The target is Sigma S-regulator rssC from the Klebsiella/Raoultella group.

Target sequence: MKWTVLNTIICPHSGVAFSSICGLRFLKFIVWYEADILLIPGESMKLYSSKVLINNKYHFFKVYNIATYSDTQWESLRERPSCPS

Starting nanobody, numbered sequentially along the chain: EVQLLESGGGLVQPGGSLRLSCAASGRTLSEYSVGWFRQAPGKGREFVATIRSDDGSTYYGDSVKGRFTISRDNSKNTAYLQMNSLRAEDTAVYYCAAGEGGAIILGGRGSYVYWGQGTQVTVSS

Predicted structure:
């Protein structure tokens, strides 16, 4: 399945980030993850069990959690991201 | 290691323009993907723009697309963020970041992201 990144909030000095993503038919999710690269808004990606394919390259990608998108939850992450210490 | 110093921030009226600079030392900036991020007090650090090290492709966050332009000048070892049509919601500390690879590296296993100290941009009438 192909996903497009909409927005990303990062945890500085860690590999953790929060991205909103959109698939076909307006399926939207928030993904909490650790990765070796930033998921950039506007890029298309394919998700697999332990990696992500972006621009024909595989990258380390570990999902901590995924939830159905809501504006309330996204704005809460923008205000107070749950970053590891 | 690369050290980054942002400059060019300031106070500007809505609709105005600013150009931020990110001067690098210690290493050649062209070896890195460069990104700009911004953070208002008490909020998360939001992606603004990046220019990739491998092919020079640029990417922008939805809130700034069409208004901001990232670029770099390898002869000056400096990256830039041209900010036009500024709005009050653009008020934040702007950080320059440098990461290896085709995109900004988040600091996962075997990687590190270098950060500048930030420069304040305030958009107010």
């Amino acid at each position: 399945m192909k996903w497009t990144v909409l927005n990303t909030i990062i945890c500085p000095h860690s590999g953790v980030a929060f991205s909103s993503i959109c698939g076909l038919r307006f399926l939207k999710f928030i993904v909490w993850y650790e990765a070796d690269i930033l998921l950039i808004p506007g890029e298309s990606m394919k998700l697999y069990s332990s990696k992500v394919l972006i621009n024909n390259k595989y990258h380390f990608f570990k999902v901590y959690n995924i939830a159905t998108y809501s504006d309330t939850q996204w704005e809460s992450l923008r205000e107070r991201p749950s970053c590891p210490s | 290691e690369v050290q980054l110093l942002e400059s060019g921030g300031g106070l500007v009226q809505p609709g105005g323009s600013l150009r931020l600079s990110c001067a690098a030392s210690g290493r050649t900036l062209s070896e890195y993907s460069v990104g700009w991020f911004r953070q208002a007090p008490g909020k998360g650090r939001e992606f603004v723009a990046t220019i990739r090290s491998d092919d020079g492709s640029t990417y922008y966050g939805d809130s700034v697309k069409g208004r901001f332009t990232i670029s770099r000048d390898n002869s000056k070892n400096t990256a830039y963020l041209q900010m036009n049509s500024l709005r009050a919601e653009d008020t934040a500390v702007y950080y320059c970041a440098a990461g290896e690879g085709g995109a900004i590296i988040l600091g996962g296993r075997g990687s590190y992201v270098y950060w500048g100290q930030g420069t304040q941009v305030t958009v107010s009438s």

All structures and effects on binding described here are computed, not measured.

## Design 1

The nanobody's Tyr59 rests on target Ile40 and Glu43, Leu106 nestles among target Ile10, Gly15, Ala35, Ile37 and Leu38, and Tyr112 has no stable contact. What does Tyr59Phe/Leu106Ile/Tyr112Asn do?

Predicted binding is weaker, so the starting sequence remains the working design. The variant cannot be placed reliably on the target, which leaves the cause open.

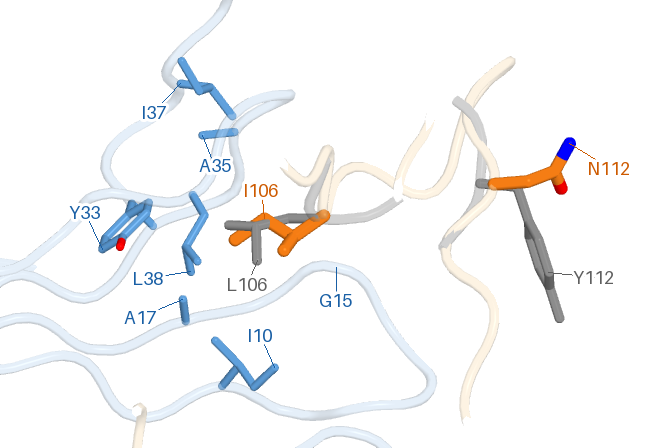
Leu106Ile/Tyr112Asn with target Ile10, Ile37 and Leu38, showing old side chains in gray, new ones in orange and target residues in blue. In every panel, a dashed line is a polar contact in that particular model; the description keeps to bonds found in a majority of the models.

## Design 2

In the binder's CDR3 loop, Gly99 and Glu100 lack stable contacts, while Ile105 lies against target Asp36. How does Gly99Tyr/Glu100Ser/Ile105Arg fare?

It ranks higher and becomes the working design. Arg105 hydrogen-bonds to target His59, Tyr99 grazes target Ile40, and binder Ile104 now meets Ile40 too. Both polar and hydrophobic contacts may contribute, but this comparison cannot separate them.

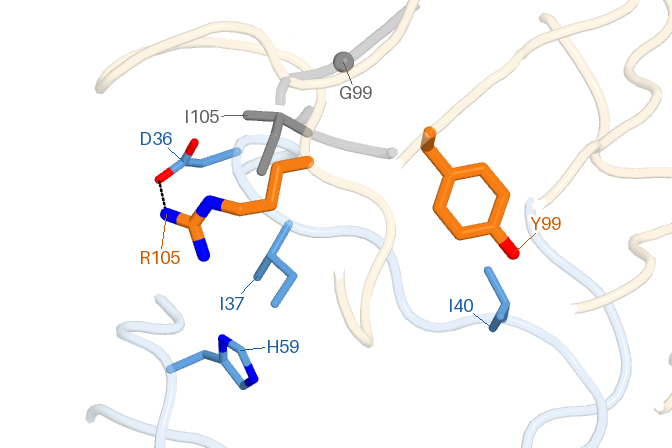
Gly99Tyr/Ile105Arg with target Asp36, Ile37, Ile40 and His59.

## Design 3

Binder Gly102 only brushes target Glu43. What happens with Gly102His?

The design comes out behind in the prediction. His102 finds no lasting partner, and binder Arg105 loses its hydrogen bond to target His59. Here the added ring may disturb the loop without compensation.

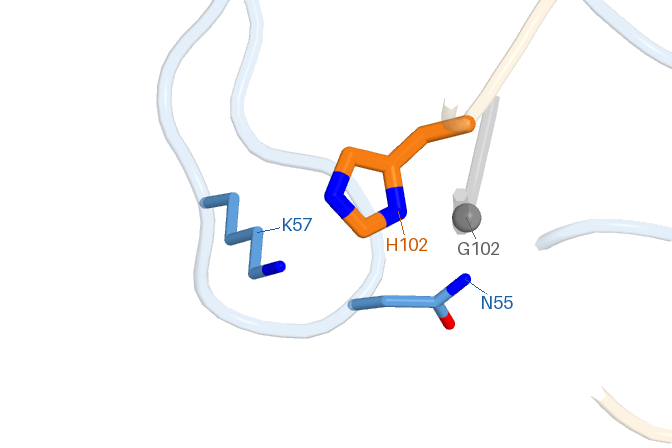
Gly102His with target Asn55 and Lys57.

## Design 4

Binder Arg52 forms a salt bridge with target Glu43, Arg105 bonds to target His59, and Gly107 grazes target Asp36. Where does Arg52Ser/Arg105His/Gly107Tyr rank?

It ranks far lower. Ser52 loses contact, His105 lies against target Asp36, Tyr107 skims target Pro12 through Gly15, and binder Leu106 leaves target Ile10. Losing both arginine interactions and some hydrophobic packing probably adds up.

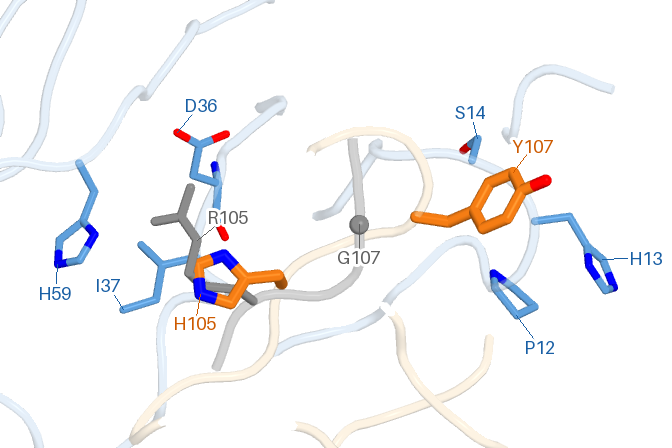
Arg105His/Gly107Tyr with target Pro12, Ser14, Asp36 and His59.

## Design 5

Binder Leu106 fits against target Ile10, Ala35 and Leu38, with a backbone hydrogen bond to Asp36. Binder Thr50 and Gly107 brush target Ile40 and Asp36, respectively. What follows from Thr50Asp/Leu106Asp/Gly107Asn?

Predicted binding is much weaker, and no dependable arrangement of the complex emerges. Placing carboxylates against hydrophobic surface is a plausible cause, since charged groups resist giving up their water.

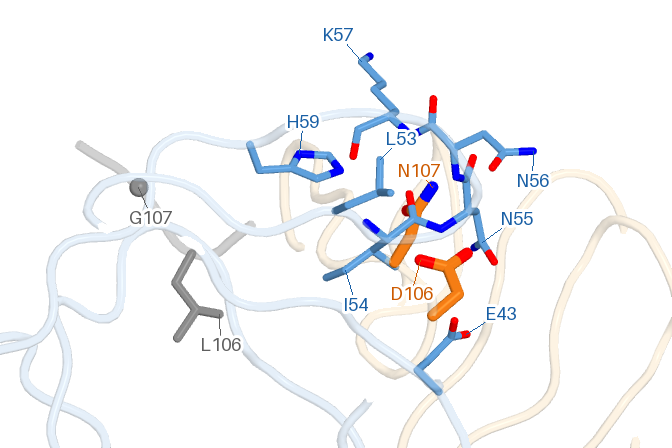
Leu106Asp/Gly107Asn overlaid on the earlier pose, with target Glu43, Ile54, Asn55 and His59.

## Design 6

Binder Arg109 makes a salt bridge with target Asp36 and leans on target Phe60. How does Arg109Ile compare?

It ranks lower. Ile109 only skims target Cys11, Pro12 and Gly15, and binder Asp62 loses its hydrogen bonds to target Leu6 and Asn7. The missing charge pair probably contributes.

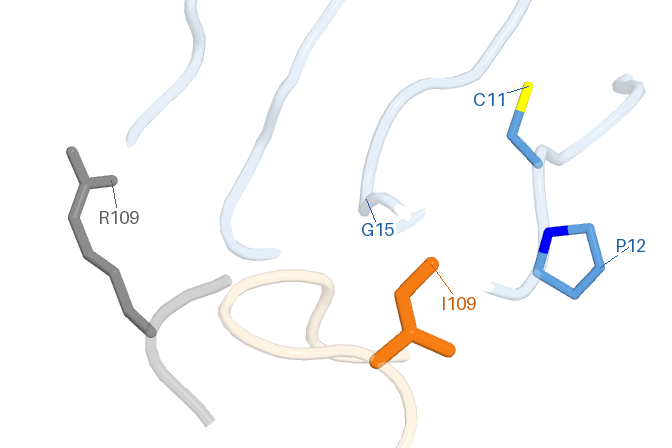
Arg109Ile with target Cys11, Pro12 and Gly15, the old binder overlaid on the new pose.

## Design 7

In the binder's CDR2, Thr50 grazes target Ile40, Arg52 pairs with target Glu43, and Tyr59 covers target Pro41 and Gly42. What is the effect of Thr50Ser/Arg52Ile/Tyr59Phe?

The variant falls far behind in the prediction. Ser50 and Phe59 keep their predecessors' contacts, whereas Ile52 has none. The lost salt bridge is the likeliest cause, though it is not tested alone.

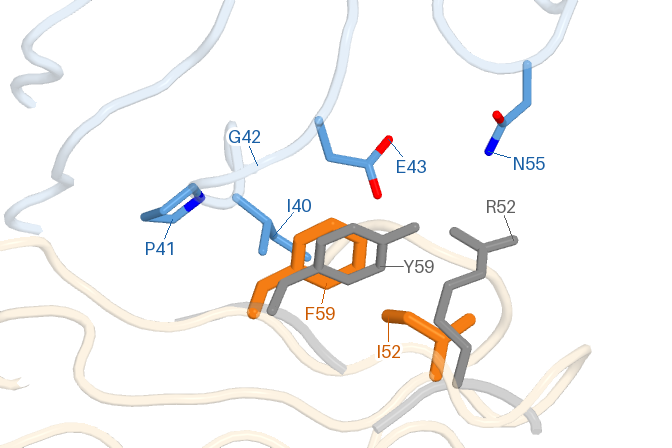
Arg52Ile/Tyr59Phe with target Ile40, Pro41, Gly42 and Glu43.

## Design 8

Binder Gly107 makes only glancing contact with target Asp36. What does Gly107Met do?

It weakens predicted binding. Met107 settles against target Ser14 and Gly15, but binder Ile104 leaves target Ile40 and binder Arg105 releases target His59. Accommodating a side chain here may displace the loop.

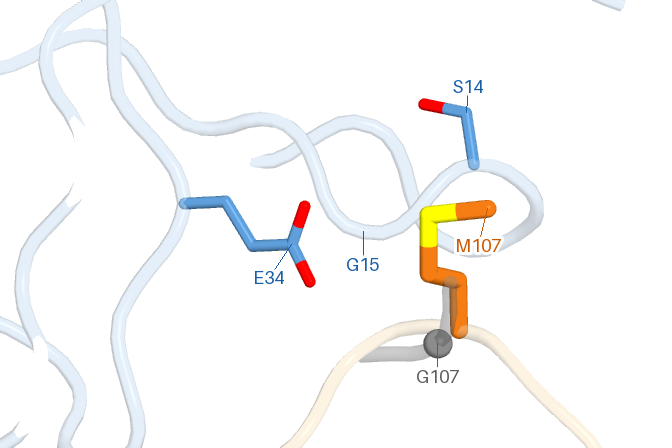
Gly107Met with target Ser14, Gly15 and Glu34, the old binder overlaid on the new pose.

## Design 9

Binder Ala103 sits against target Ile37. How does Ala103Val fare?

It comes out ahead in the prediction and is carried forward. Val103 keeps target Ile37 and also reaches Ile54 and His59, suggesting that its two extra methyl groups fill spare room on a largely hydrophobic patch.

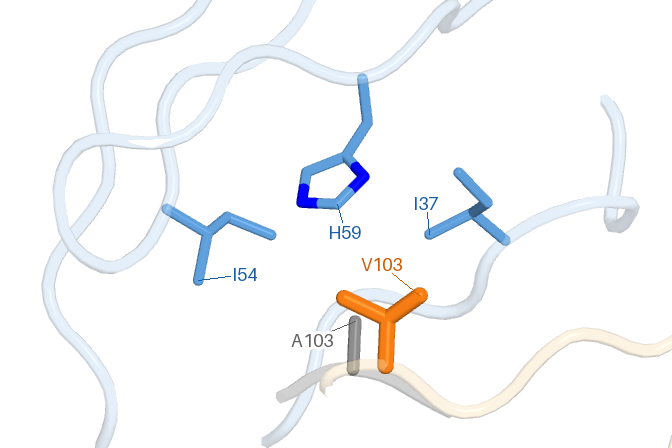
Ala103Val with target Ile37, Ile54 and His59.

## Design 10

Binder Val103 contacts target Ile37, Ile54 and His59, Tyr59 meets target Gly42 and Glu43, and Gly107 brushes target Ala35 and Asp36. What happens with Tyr59Asp/Val103Glu/Gly107Met?

The design ranks far lower, and its placement is uncertain. A charge beside the target's isoleucines may be costly, although Gly107Met is already unfavorable alone and Asp59 could also contribute.

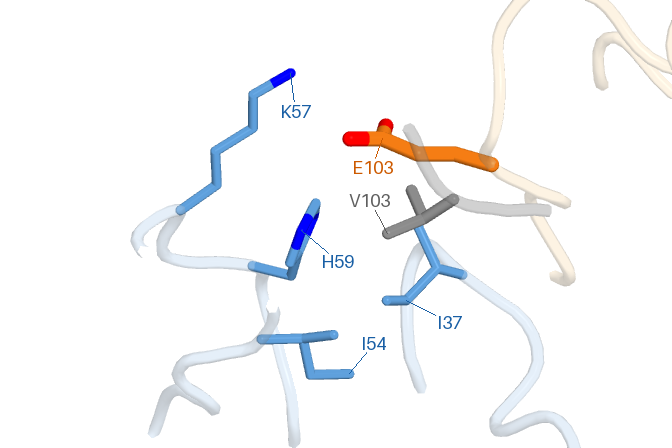
Val103Glu with target Ile37, Ile54, Lys57 and His59.

## Design 11

Thr28, in the binder's CDR1, has no stable target contact. What does Thr28Asp do?

Predicted binding is essentially unchanged, and the working design keeps threonine. Asp28 also lacks a partner, which probably explains the tolerance.

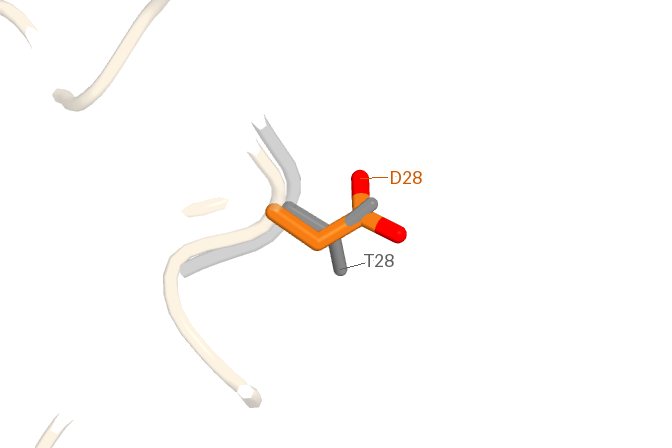
Thr28Asp, with no target residue close enough to draw.

## Design 12

In the current working design, binder Arg109 no longer holds a steady contact with the target. Where does Arg109Pro rank?

It ranks about level and is not adopted. Pro109 makes no stable contact either. Unlike in design 6, there is no salt bridge to lose, which may account for the difference.

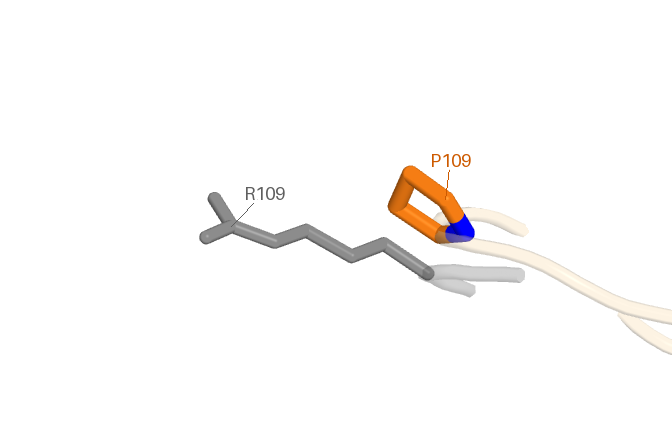
Arg109Pro, with no target residue in drawing range.

## Design 13

Binder Gly102, now next to Val103, has no stable target contact. How does Gly102His fare here?

Predicted binding is stronger, and His102 joins the working design. It lies against target Glu43 and Asn55 and hydrogen-bonds to both, while binder Tyr99 settles onto target Ile40. Only Ala103Val distinguishes this sequence from design 3, so valine probably positions the loop for histidine to reach these partners.

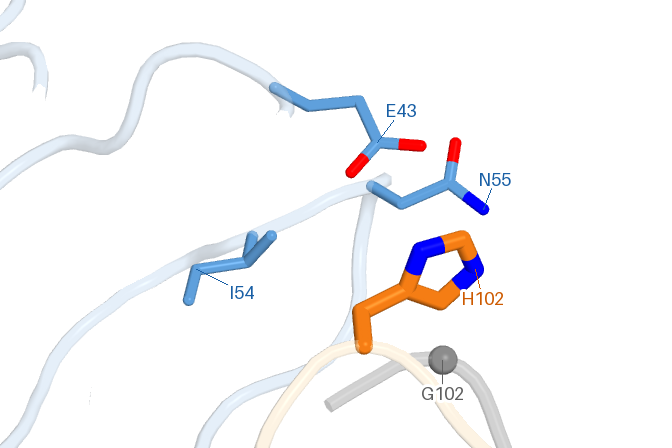
Gly102His with target Glu43, Ile54 and Asn55, the old binder overlaid on the new pose.

## Design 14

Binder Tyr99 covers target Ile40, His102 bonds to target Glu43 and Asn55, and Arg105 engages target Ile37 and His59. What follows from Tyr99Gly/His102Gly/Arg105Ile?

The design comes out far behind in the prediction. The binder shifts, neither glycine holds a contact, and Ile105 only grazes target Ile37. The loop appears to lose several supports at once.

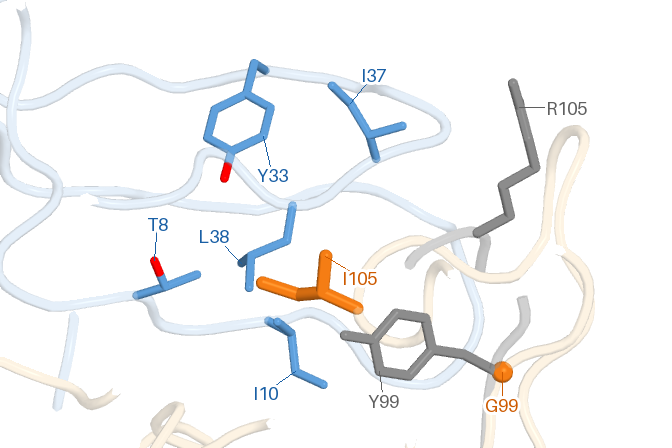
Tyr99Gly/Arg105Ile with target Ile10, Ile37 and Leu38, the old binder overlaid on the new pose.

## Design 15

Tyr32, in the binder's CDR1, lacks a lasting target contact. What is the effect of Tyr32Leu?

The ranking hardly moves, and tyrosine stays. Leu32 is likewise unengaged, consistent with CDR1 lying outside the interface.

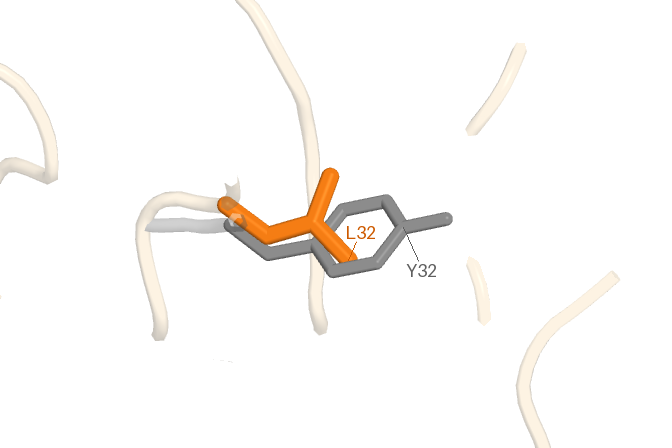
Tyr32Leu, with no target residue near enough to show.

## Design 16

Binder Tyr99 rests on target Ile40. What does Tyr99Gly do alone?

It makes predicted binding much weaker. Gly99 has no stable contact, and framework contacts rearrange, with binder Glu46 leaving target Ile9. The ring probably both shields Ile40 and steadies the binder's orientation.

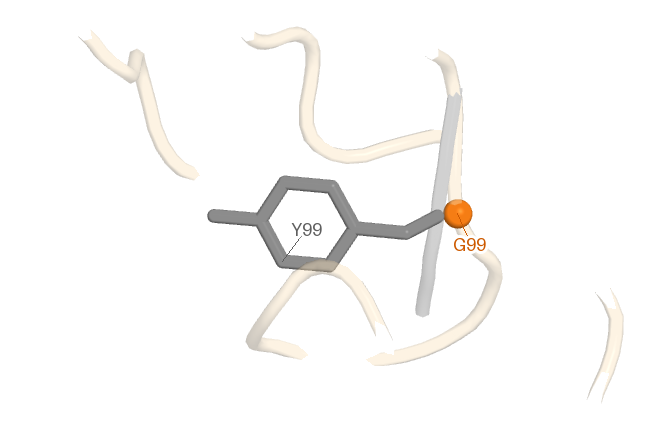
Tyr99Gly, the old binder overlaid on the new pose, with no target residue in drawing range.

## Design 17

Binder Leu106 sits among target Ile10, Ala35 and Leu38, its backbone bonded to that of target Asp36. How does Leu106Phe compare?

It ranks far lower. Phe106 retains target Ile10 and Leu38, but its backbone bond moves to Ala35. Binder Gly107 loses its backbone bond to target Asp36, and binder Tyr99 and Arg105 leave target Ile40 and Ile37, respectively. The ring seems too bulky to preserve the loop's fit.

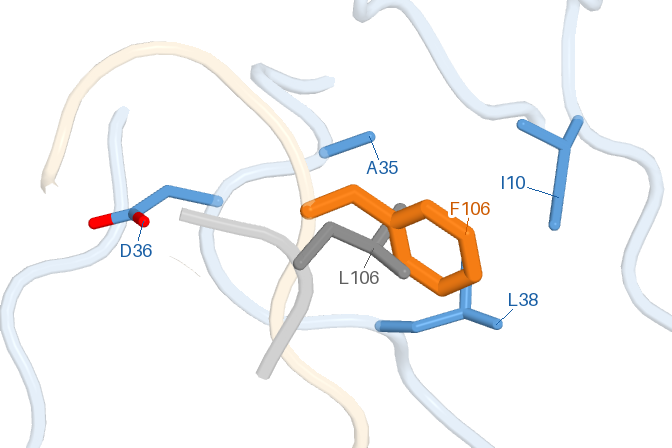
Leu106Phe with target Ile10, Ala35, Asp36 and Leu38.

## Design 18

Binder His102 engages target Glu43 and Asn55, Leu106 contacts target Ile10, Ala35, Asp36 and Leu38, and Gly108 has no stable partner. What happens with His102Tyr/Leu106Trp/Gly108Tyr?

Predicted binding is far weaker. The binder shifts: Tyr102 bonds only to target Asn55, Trp106 skims target Cys11, Pro12, Ser14 and Gly15, and Tyr108 stays unengaged. Excess bulk at 106 would fit design 17, though the other replacements may share responsibility.

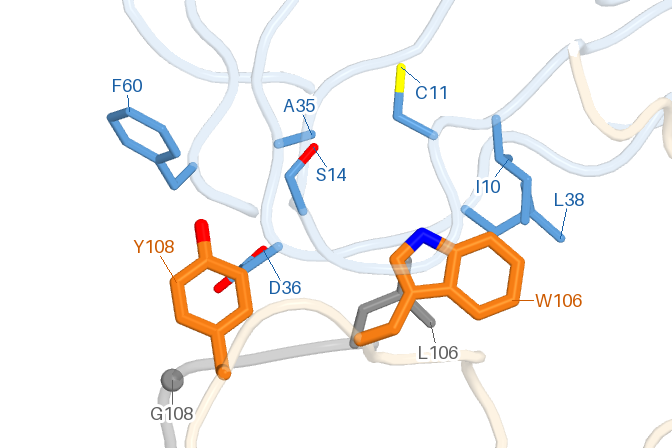
Leu106Trp/Gly108Tyr with target Ile10, Cys11, Ser14, Ala35 and Leu38.

## Design 19

With binder Tyr99 lying against target Ile40, where does Tyr99Gln rank?

It ranks far lower, with no trustworthy structure from which to read contacts. Together with the glycine result, this suggests that a broad ring suits the position better than a flexible polar side chain or none.

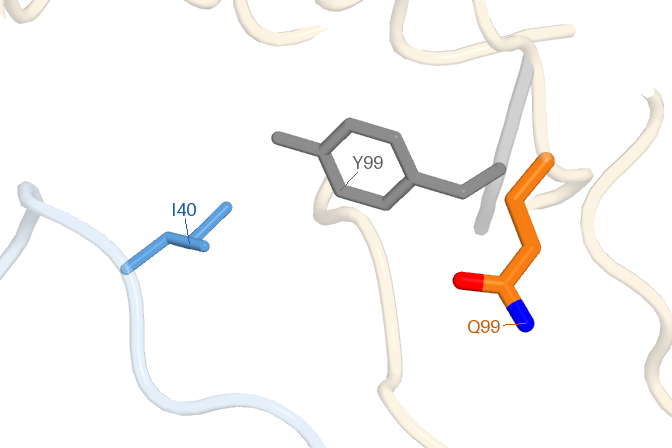
Tyr99Gln overlaid on the earlier pose, with target Ile40.

## What the predictions favor

Design 13 is the best overall. It carries Gly99Tyr/Glu100Ser/Gly102His/Ala103Val/Ile105Arg, and its predicted binding is far stronger than the starting nanobody's, with a confidently modelled interface.

Final sequence: EVQLLESGGGLVQPGGSLRLSCAASGRTLSEYSVGWFRQAPGKGREFVATIRSDDGSTYYGDSVKGRFTISRDNSKNTAYLQMNSLRAEDTAVYYCAAYSGHVIRLGGRGSYVYWGQGTQVTVSS

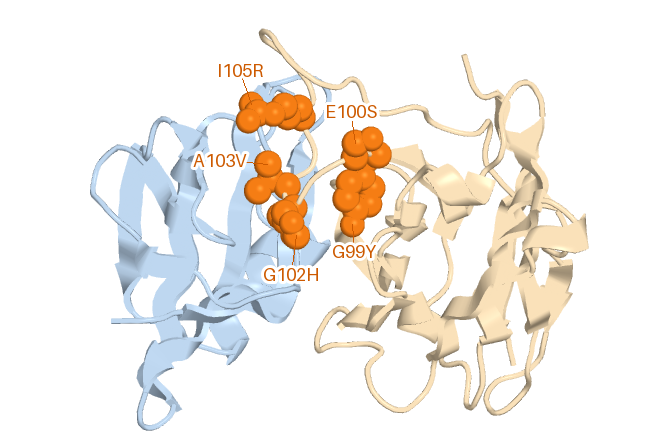
The whole final complex, with the target pale blue, the binder pale orange and side chains that differ from the start as orange spheres.

The predictions favor a binder that covers target Ile10, Ile37, Leu38 and Ile40 using both framework and CDR3. Framework Phe37 and Phe47 supply hydrophobic packing, Arg45 and Phe47 bond to the target backbone, and Lys43 and Glu46 pair with target Glu79 and Arg78, respectively. Alternatives at these positions are untested.

In CDR3, the best-supported choices are tyrosine at 99, a compact hydrophobic valine at 103, leucine at 106 and glycine at 107, with hydrogen-bonding histidine at 102 once Val103 is present. Ile104 adds packing and a backbone bond to target Leu38. Arginines at binder positions 52 and 105 appear suited to target Glu43 and His59, though that evidence comes from combined replacements.

The predictions disfavor aromatic bulk at binder position 106, larger residues at 107, removal of the ring at 99 and, less certainly, acidic side chains facing the hydrophobic patches. The replacements tried in CDR1 make little difference.